# Editing a minibinder against a DUF2007 domain-containing protein

The target is a DUF2007 domain-containing protein from Marispirochaeta.

Target sequence: MKKKKPRIGLANDIEAARFADILAQEGIPCAVISNDSSVYTGIFQLQNGWGYAEVPEEFLRQAESLLAAYRESLTE

Starting binder sequence: SLRKFIREGIKILIKIGKAKSEKDAQEKAKELRNLAKNKLPESVKNKSSKISEAIDKIIKNLLKKPTSRSVETAILRLKIKIKLIVNS

All structures and outcomes here are computed predictions, unverified by experiment.

## 1. Lys83Asn

Binder Lys83, on helix 4, lies against target Glu72 and forms salt bridges with it and Glu76. Might the Lys83Asn mutant be expected to bind more poorly than the starting design?

Yes, poorer binding is expected, so the starting design remains the incumbent, the best so far. Asn83 makes no lasting contact, and binder Leu76 loses touch with target Ile22. A short, neutral amide probably cannot replace lysine beside these glutamates.

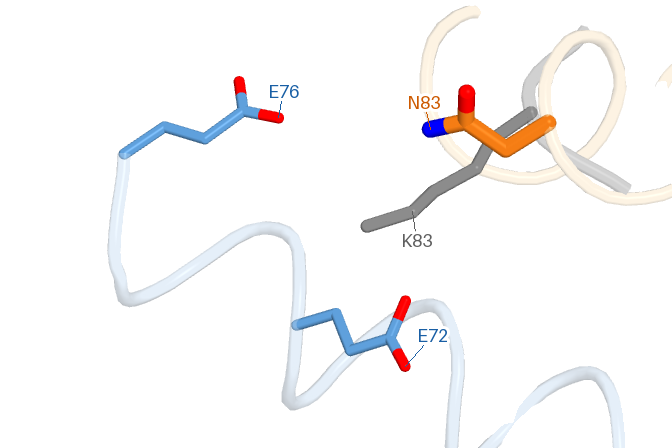
Lys83Asn near target Glu72 and Glu76, with the old side chain gray, the new one orange and target residues blue. Throughout, dashed lines are the polar contacts of just the one model drawn; the text follows the consensus of the predictions, so the two can differ.

## 2. Thr73Ser

Binder Thr73, on helix 4, rests against target Asp21 and Gln25. Tighter or looser binding after Thr73Ser?

Much looser, by prediction. No reliable bound arrangement emerges. Serine keeps the hydroxyl but lacks threonine's methyl group, which suggests that this small piece of packing matters.

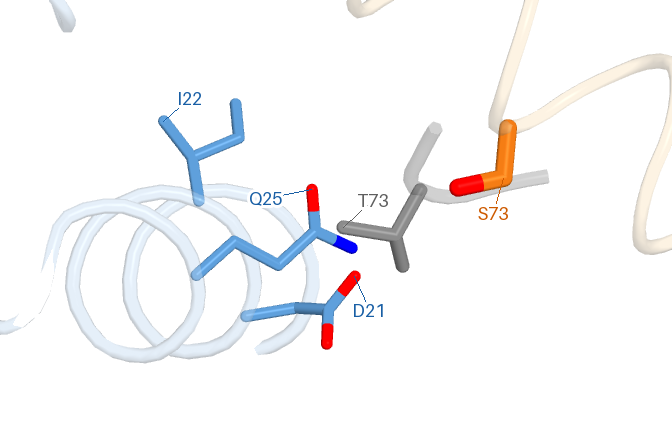
Thr73Ser beside target Asp21, Ile22 and Gln25.

## 3. Ser49Pro and Ser70Asn

Neither Ser49 on binder helix 3 nor Ser70 on helix 4 touches the target consistently. How does a mutant with Ser49Pro and Ser70Asn compare with the incumbent in affinity?

It is predicted to outperform the incumbent, and both edits carry forward. Pro49 makes no regular contact either, while Asn70 hydrogen-bonds to target Gln25. Asparagine's longer reach may explain the gain, but neither edit is tested alone.

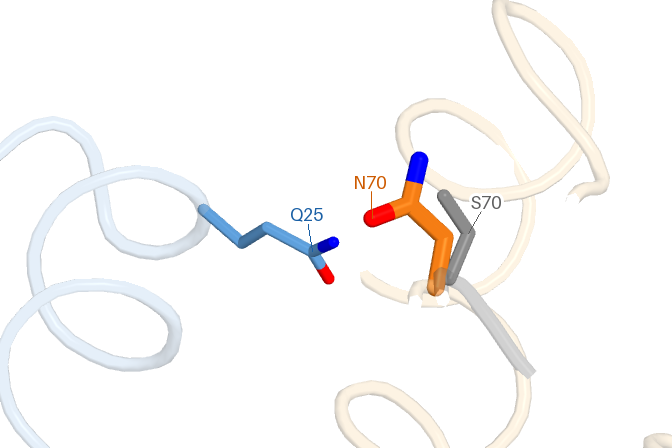
Ser70Asn beside target Gln25.

## 4. Arg77Tyr and Ile80Lys

On binder helix 4, Arg77 lies along target Gln25, hydrogen-bonds to its backbone and forms a salt bridge with Glu26. Binder Ile80 nestles against target Leu66, Ala69 and Tyr70. Are Arg77Tyr and Ile80Lys together likely to harm binding?

Yes, they are likely very harmful. The mutant cannot be placed on the target with confidence. Losing a salt bridge and pushing a charge into a nonpolar patch could each be responsible.

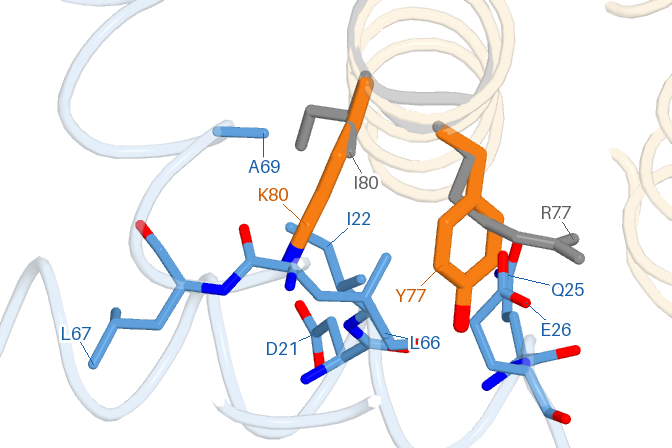
Arg77Tyr and Ile80Lys laid onto the incumbent's pose, near target Gln25, Glu26, Leu66 and Ala69.

## 5. Arg77Leu and Lys83Asn

Binder Arg77 holds target Gln25 and Glu26, while Lys83 now only grazes target Ala69, Glu72 and Ser73. Is the combined effect of Arg77Leu and Lys83Asn on affinity enhancing, neutral or detrimental?

Strongly detrimental, as modelled. No dependable complex appears. Both edits remove positive charge near target glutamates, a plausible cause, though this mutant cannot separate their shares.

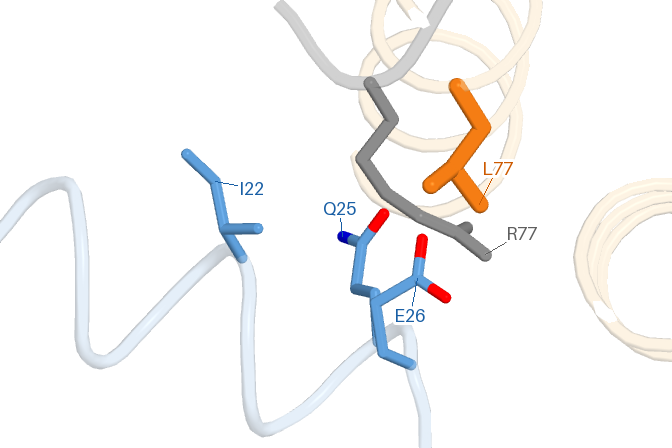
Arg77Leu overlaid on the incumbent's pose, with target Ile22, Gln25 and Glu26.

## 6. Arg69His and Leu84Gln

On binder helix 4, Arg69 forms a salt bridge with target Asp21 but sits near the like charge of Arg18. Binder Leu84 touches target Ser65, Leu66 and Ala69. Do Arg69His and Leu84Gln strengthen the binder's hold?

No, predicted binding gets far weaker. His69 hydrogen-bonds to target Asp21 and Gln84 to target Ser65, while binder Ile80 loses target Leu66. The hydrogen bonds seem a poor trade for a salt bridge and nonpolar packing, although either edit could dominate.

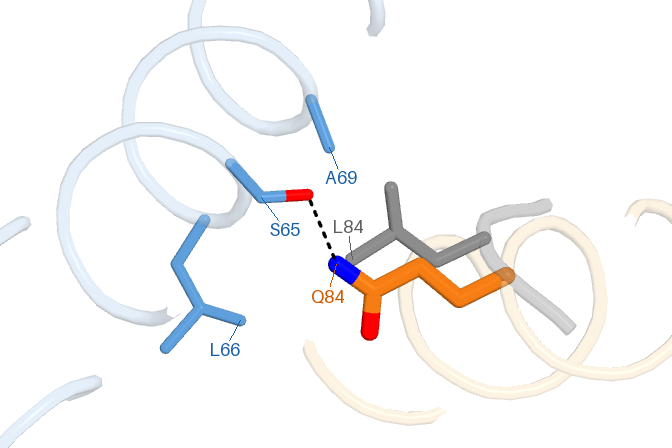
Leu84Gln beside target Ser65, Leu66 and Ala69.

## 7. Asn61Leu and Lys81Leu

Asn61, on binder helix 3, touches target Gln25. Lys81, on helix 4, lies against target Glu26 and pairs with its charge. Might a mutant with Asn61Leu and Lys81Leu bind more poorly?

Yes, far poorer binding is expected. The binder's position becomes uncertain. Leucine cannot replace lysine's salt bridge, which may be the cause, but the edit at 61 could also contribute.

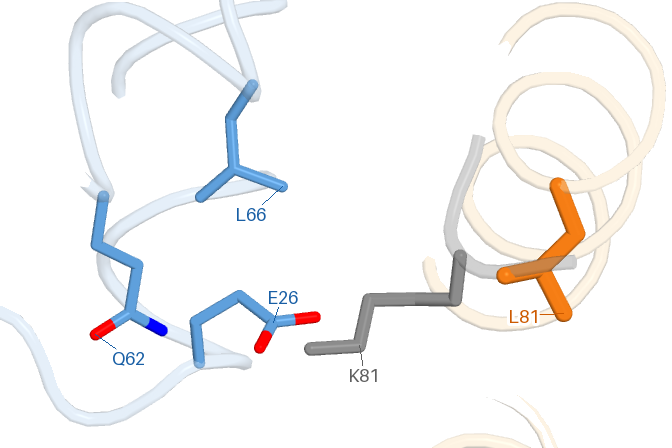
Lys81Leu superimposed on the incumbent's pose, near target Glu26, Gln62 and Leu66.

## 8. Arg77Leu

Binder Arg77 engages the backbone of target Gln25 and the charge of Glu26. Tighter or looser binding after Arg77Leu alone?

Far looser binding is predicted. No convincing placement emerges, so this edit is damaging even without Lys83Asn. Leucine offers neither charge nor side-chain hydrogen bonds, and arginine's long polar reach is probably what suits this spot.

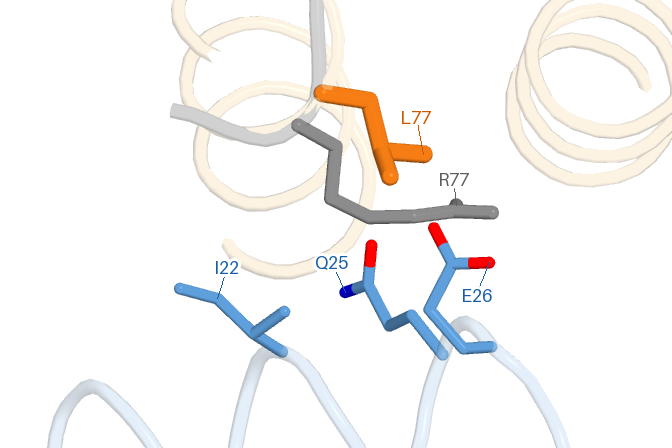
Arg77Leu laid onto the incumbent's pose, beside target Ile22, Gln25 and Glu26.

## 9. Leu76Ile and Lys83Arg

Leu76, on binder helix 4, meets target Arg18, Ile22 and Tyr70, while binder Lys83 only skims the target. How does the mutant with Leu76Ile and Lys83Arg compare with the incumbent?

Its predicted affinity matches closely, and the incumbent stays. Ile76 keeps target Ile22 and Tyr70 but loses Arg18. Arg83 forms a salt bridge with target Glu76, and binder Ile80 gains target Ile22. Both edits preserve side-chain character, so their effects may be small or may cancel.

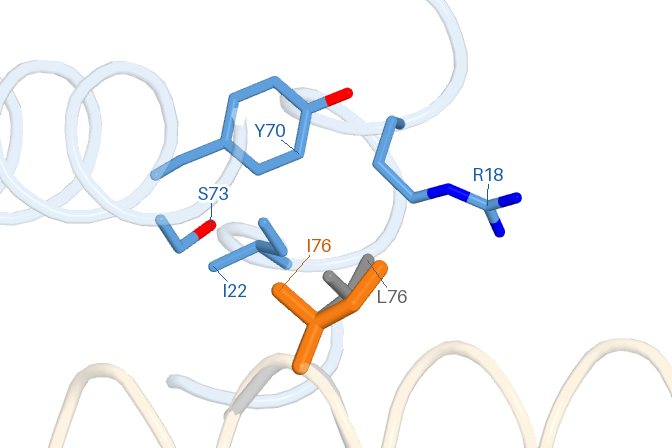
Leu76Ile among target Arg18, Ile22, Tyr70 and Ser73.

## 10. Asn61Met

Binder Asn61 leans on target Gln25 from helix 3. Is Asn61Met likely to harm binding?

No, it is likely neutral, and it is not kept. Met61 touches the same glutamine, suggesting that this contact does not depend on asparagine's amide.

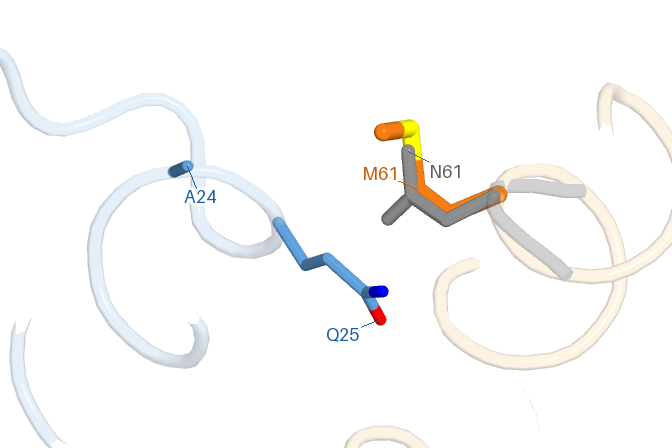
Asn61Met near target Ala24 and Gln25.

## 11. Ile80Trp

Binder Ile80 fits against target Leu66, Ala69 and Tyr70. Is Ile80Trp enhancing, neutral or detrimental to affinity?

Severely detrimental, by prediction. The mutant has no well-defined place on the target. Tryptophan is hydrophobic too, but its rigid rings are probably too large for this central site.

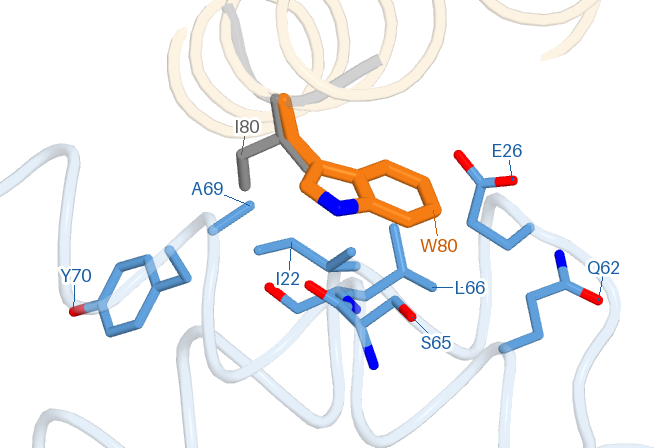
Ile80Trp overlaid on the incumbent's pose, among target Ile22, Leu66, Ala69 and Tyr70.

## 12. Leu76Trp

Binder Leu76 sits against target Arg18, Ile22 and Tyr70. Does Leu76Trp strengthen the binder's hold?

Yes, it strengthens modelled binding, and this mutant becomes the incumbent. Trp76 gives up target Arg18, keeps Ile22 and Tyr70, and reaches Ser73 and Leu74. Binder Ile80 also gains target Ile22, and binder Lys83 settles against target Ala69. There appears to be room here for a broad ring that covers surface beyond the reach of leucine or isoleucine.

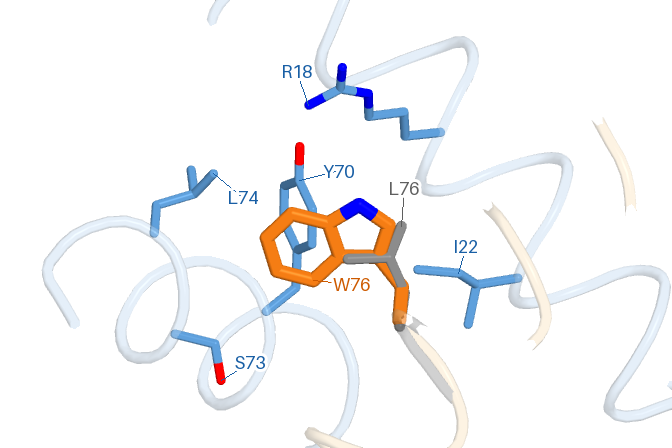
Leu76Trp among target Arg18, Ile22, Tyr70, Ser73 and Leu74.

## 13. Lys83Tyr

In the new incumbent, binder Lys83 touches target Ala69 and forms a salt bridge with Glu76. Might the Lys83Tyr mutant bind more poorly?

Yes, poorer binding is expected. Tyr83 lies against target Ala69 and Glu72, but the salt bridge is gone. Along with the asparagine and arginine mutants, this suggests that the nearby glutamates prefer a positive partner.

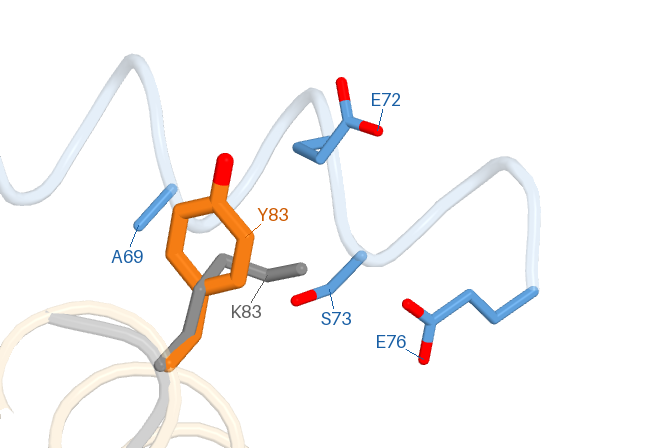
Lys83Tyr beside target Ala69, Glu72, Ser73 and Glu76.

## 14. Ile80Glu

Binder Ile80 now contacts target Ile22, Leu66, Ala69 and Tyr70. Tighter or looser binding after Ile80Glu?

Much looser, as computed. No trustworthy bound structure results. Burying a carboxylate among nonpolar side chains would strip away its water with little in return, which likely explains the loss.

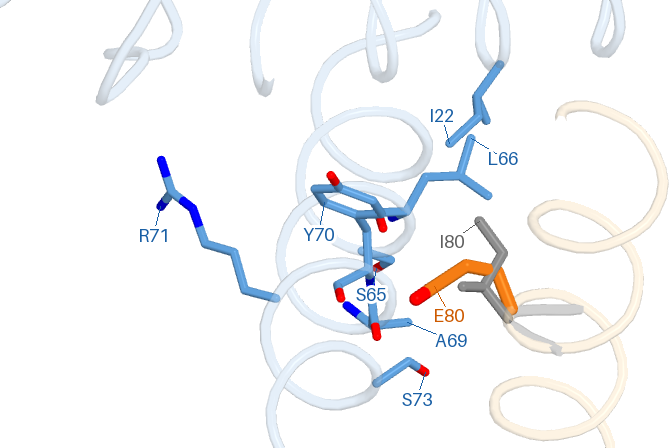
Ile80Glu laid onto the incumbent's pose, among target Ile22, Leu66, Ala69 and Tyr70.

## 15. Ala74Ile

Ala74, on binder helix 4, only brushes target Gln25. How does the Ala74Ile mutant compare with the incumbent in affinity?

It is predicted to fall far short. Its placement is unresolved, and alanine's faint contact does not explain so large a loss. A branched side chain may crowd the interface or the binder's own helices.

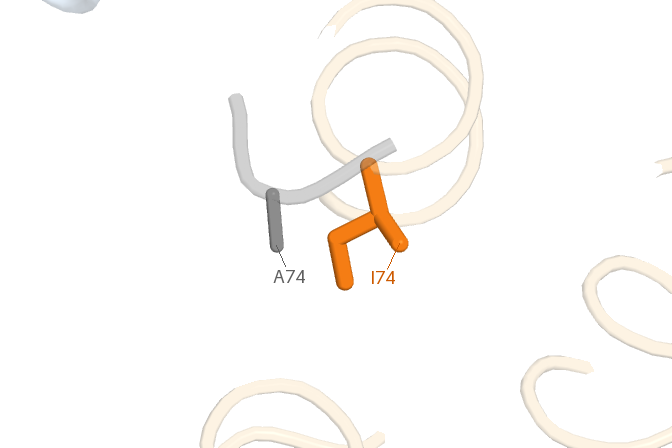
Ala74Ile, with no target residue close enough to be drawn.

## 16. Glu72Ser and Lys81Ile

On helix 4, the binder's Glu72 forms a salt bridge with target Arg18, as its Lys81 does with target Glu26. Are Glu72Ser and Lys81Ile together likely to harm binding?

Yes, serious harm is likely. The mutant finds no reliable seat on the target. Lost charge pairing is a reasonable explanation, though neither edit is isolated.

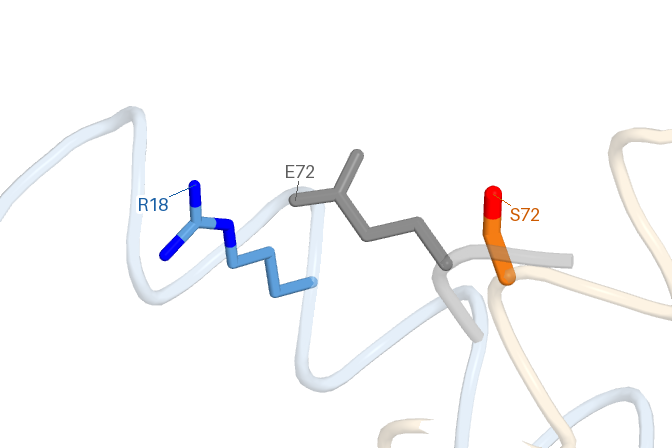
Glu72Ser superimposed on the incumbent's pose, near target Arg18.

## 17. Ala74Arg

Binder Ala74 makes only glancing contact with target Gln25. Is Ala74Arg enhancing, neutral or detrimental to affinity?

It is expected to be highly detrimental. No clear binding arrangement emerges. Charged arginine and nonpolar isoleucine fare similarly here, which points to size as the problem.

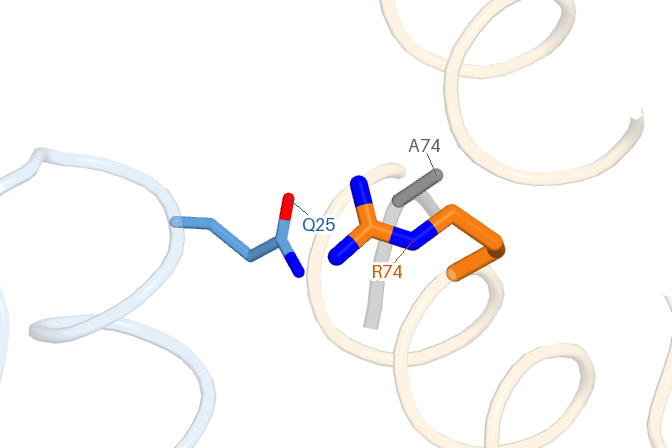
Ala74Arg near target Gln25.

## Which design comes out best?

Mutant 12, carrying Ser49Pro, Ser70Asn and Leu76Trp, is predicted to bind far better than the starting design, and its interface is modelled with confidence.

Final binder sequence: SLRKFIREGIKILIKIGKAKSEKDAQEKAKELRNLAKNKLPESVKNKSPKISEAIDKIIKNLLKKPTSRNVETAIWRLKIKIKLIVNS

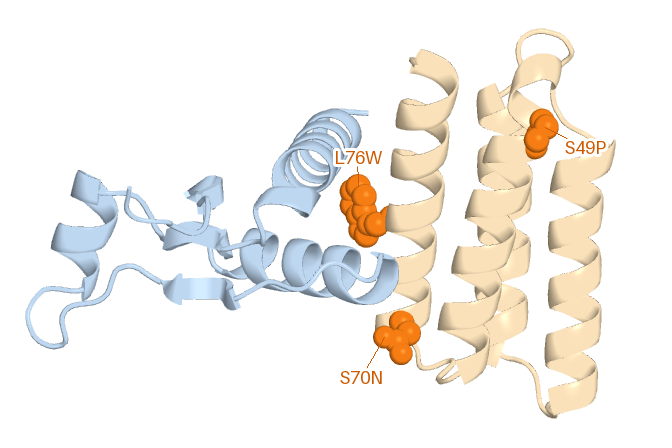
The final complex, with the target pale blue, the binder pale orange and side chains that differ from the start as orange spheres.

## What does this target want from a binder?

The predictions favor a nonpolar stripe along binder helix 4, sized to each site. Trp76 spreads over target Ile22, Tyr70, Ser73 and Leu74. The medium-sized Ile80 fits among target Ile22, Leu66, Ala69 and Tyr70, and Leu84 continues the stripe over target Ser65, Leu66 and Ala69.

Around it, they favor complementary charges: binder Arg77 and Lys81 for target Glu26, Lys83 for target Glu76, Arg69 for target Asp21, and binder Glu72 for target Arg18. Single edits support the charges at binder positions 77 and 83, whereas the evidence for 69, 72, 81 and the leucine at 84 comes from paired edits.

Near target Gln25, the predictions favor threonine at binder position 73 and a small residue at 74, while 61 accepts asparagine or methionine. Binder Pro49 and Asn70 are supported only as a pair, and the Asn70 hydrogen bond is not among the final contacts.

The binder changes they disfavor are charge or great bulk at 80, larger side chains at 74, loss of the methyl group at 73, and neutral replacements for the salt-bridging residues.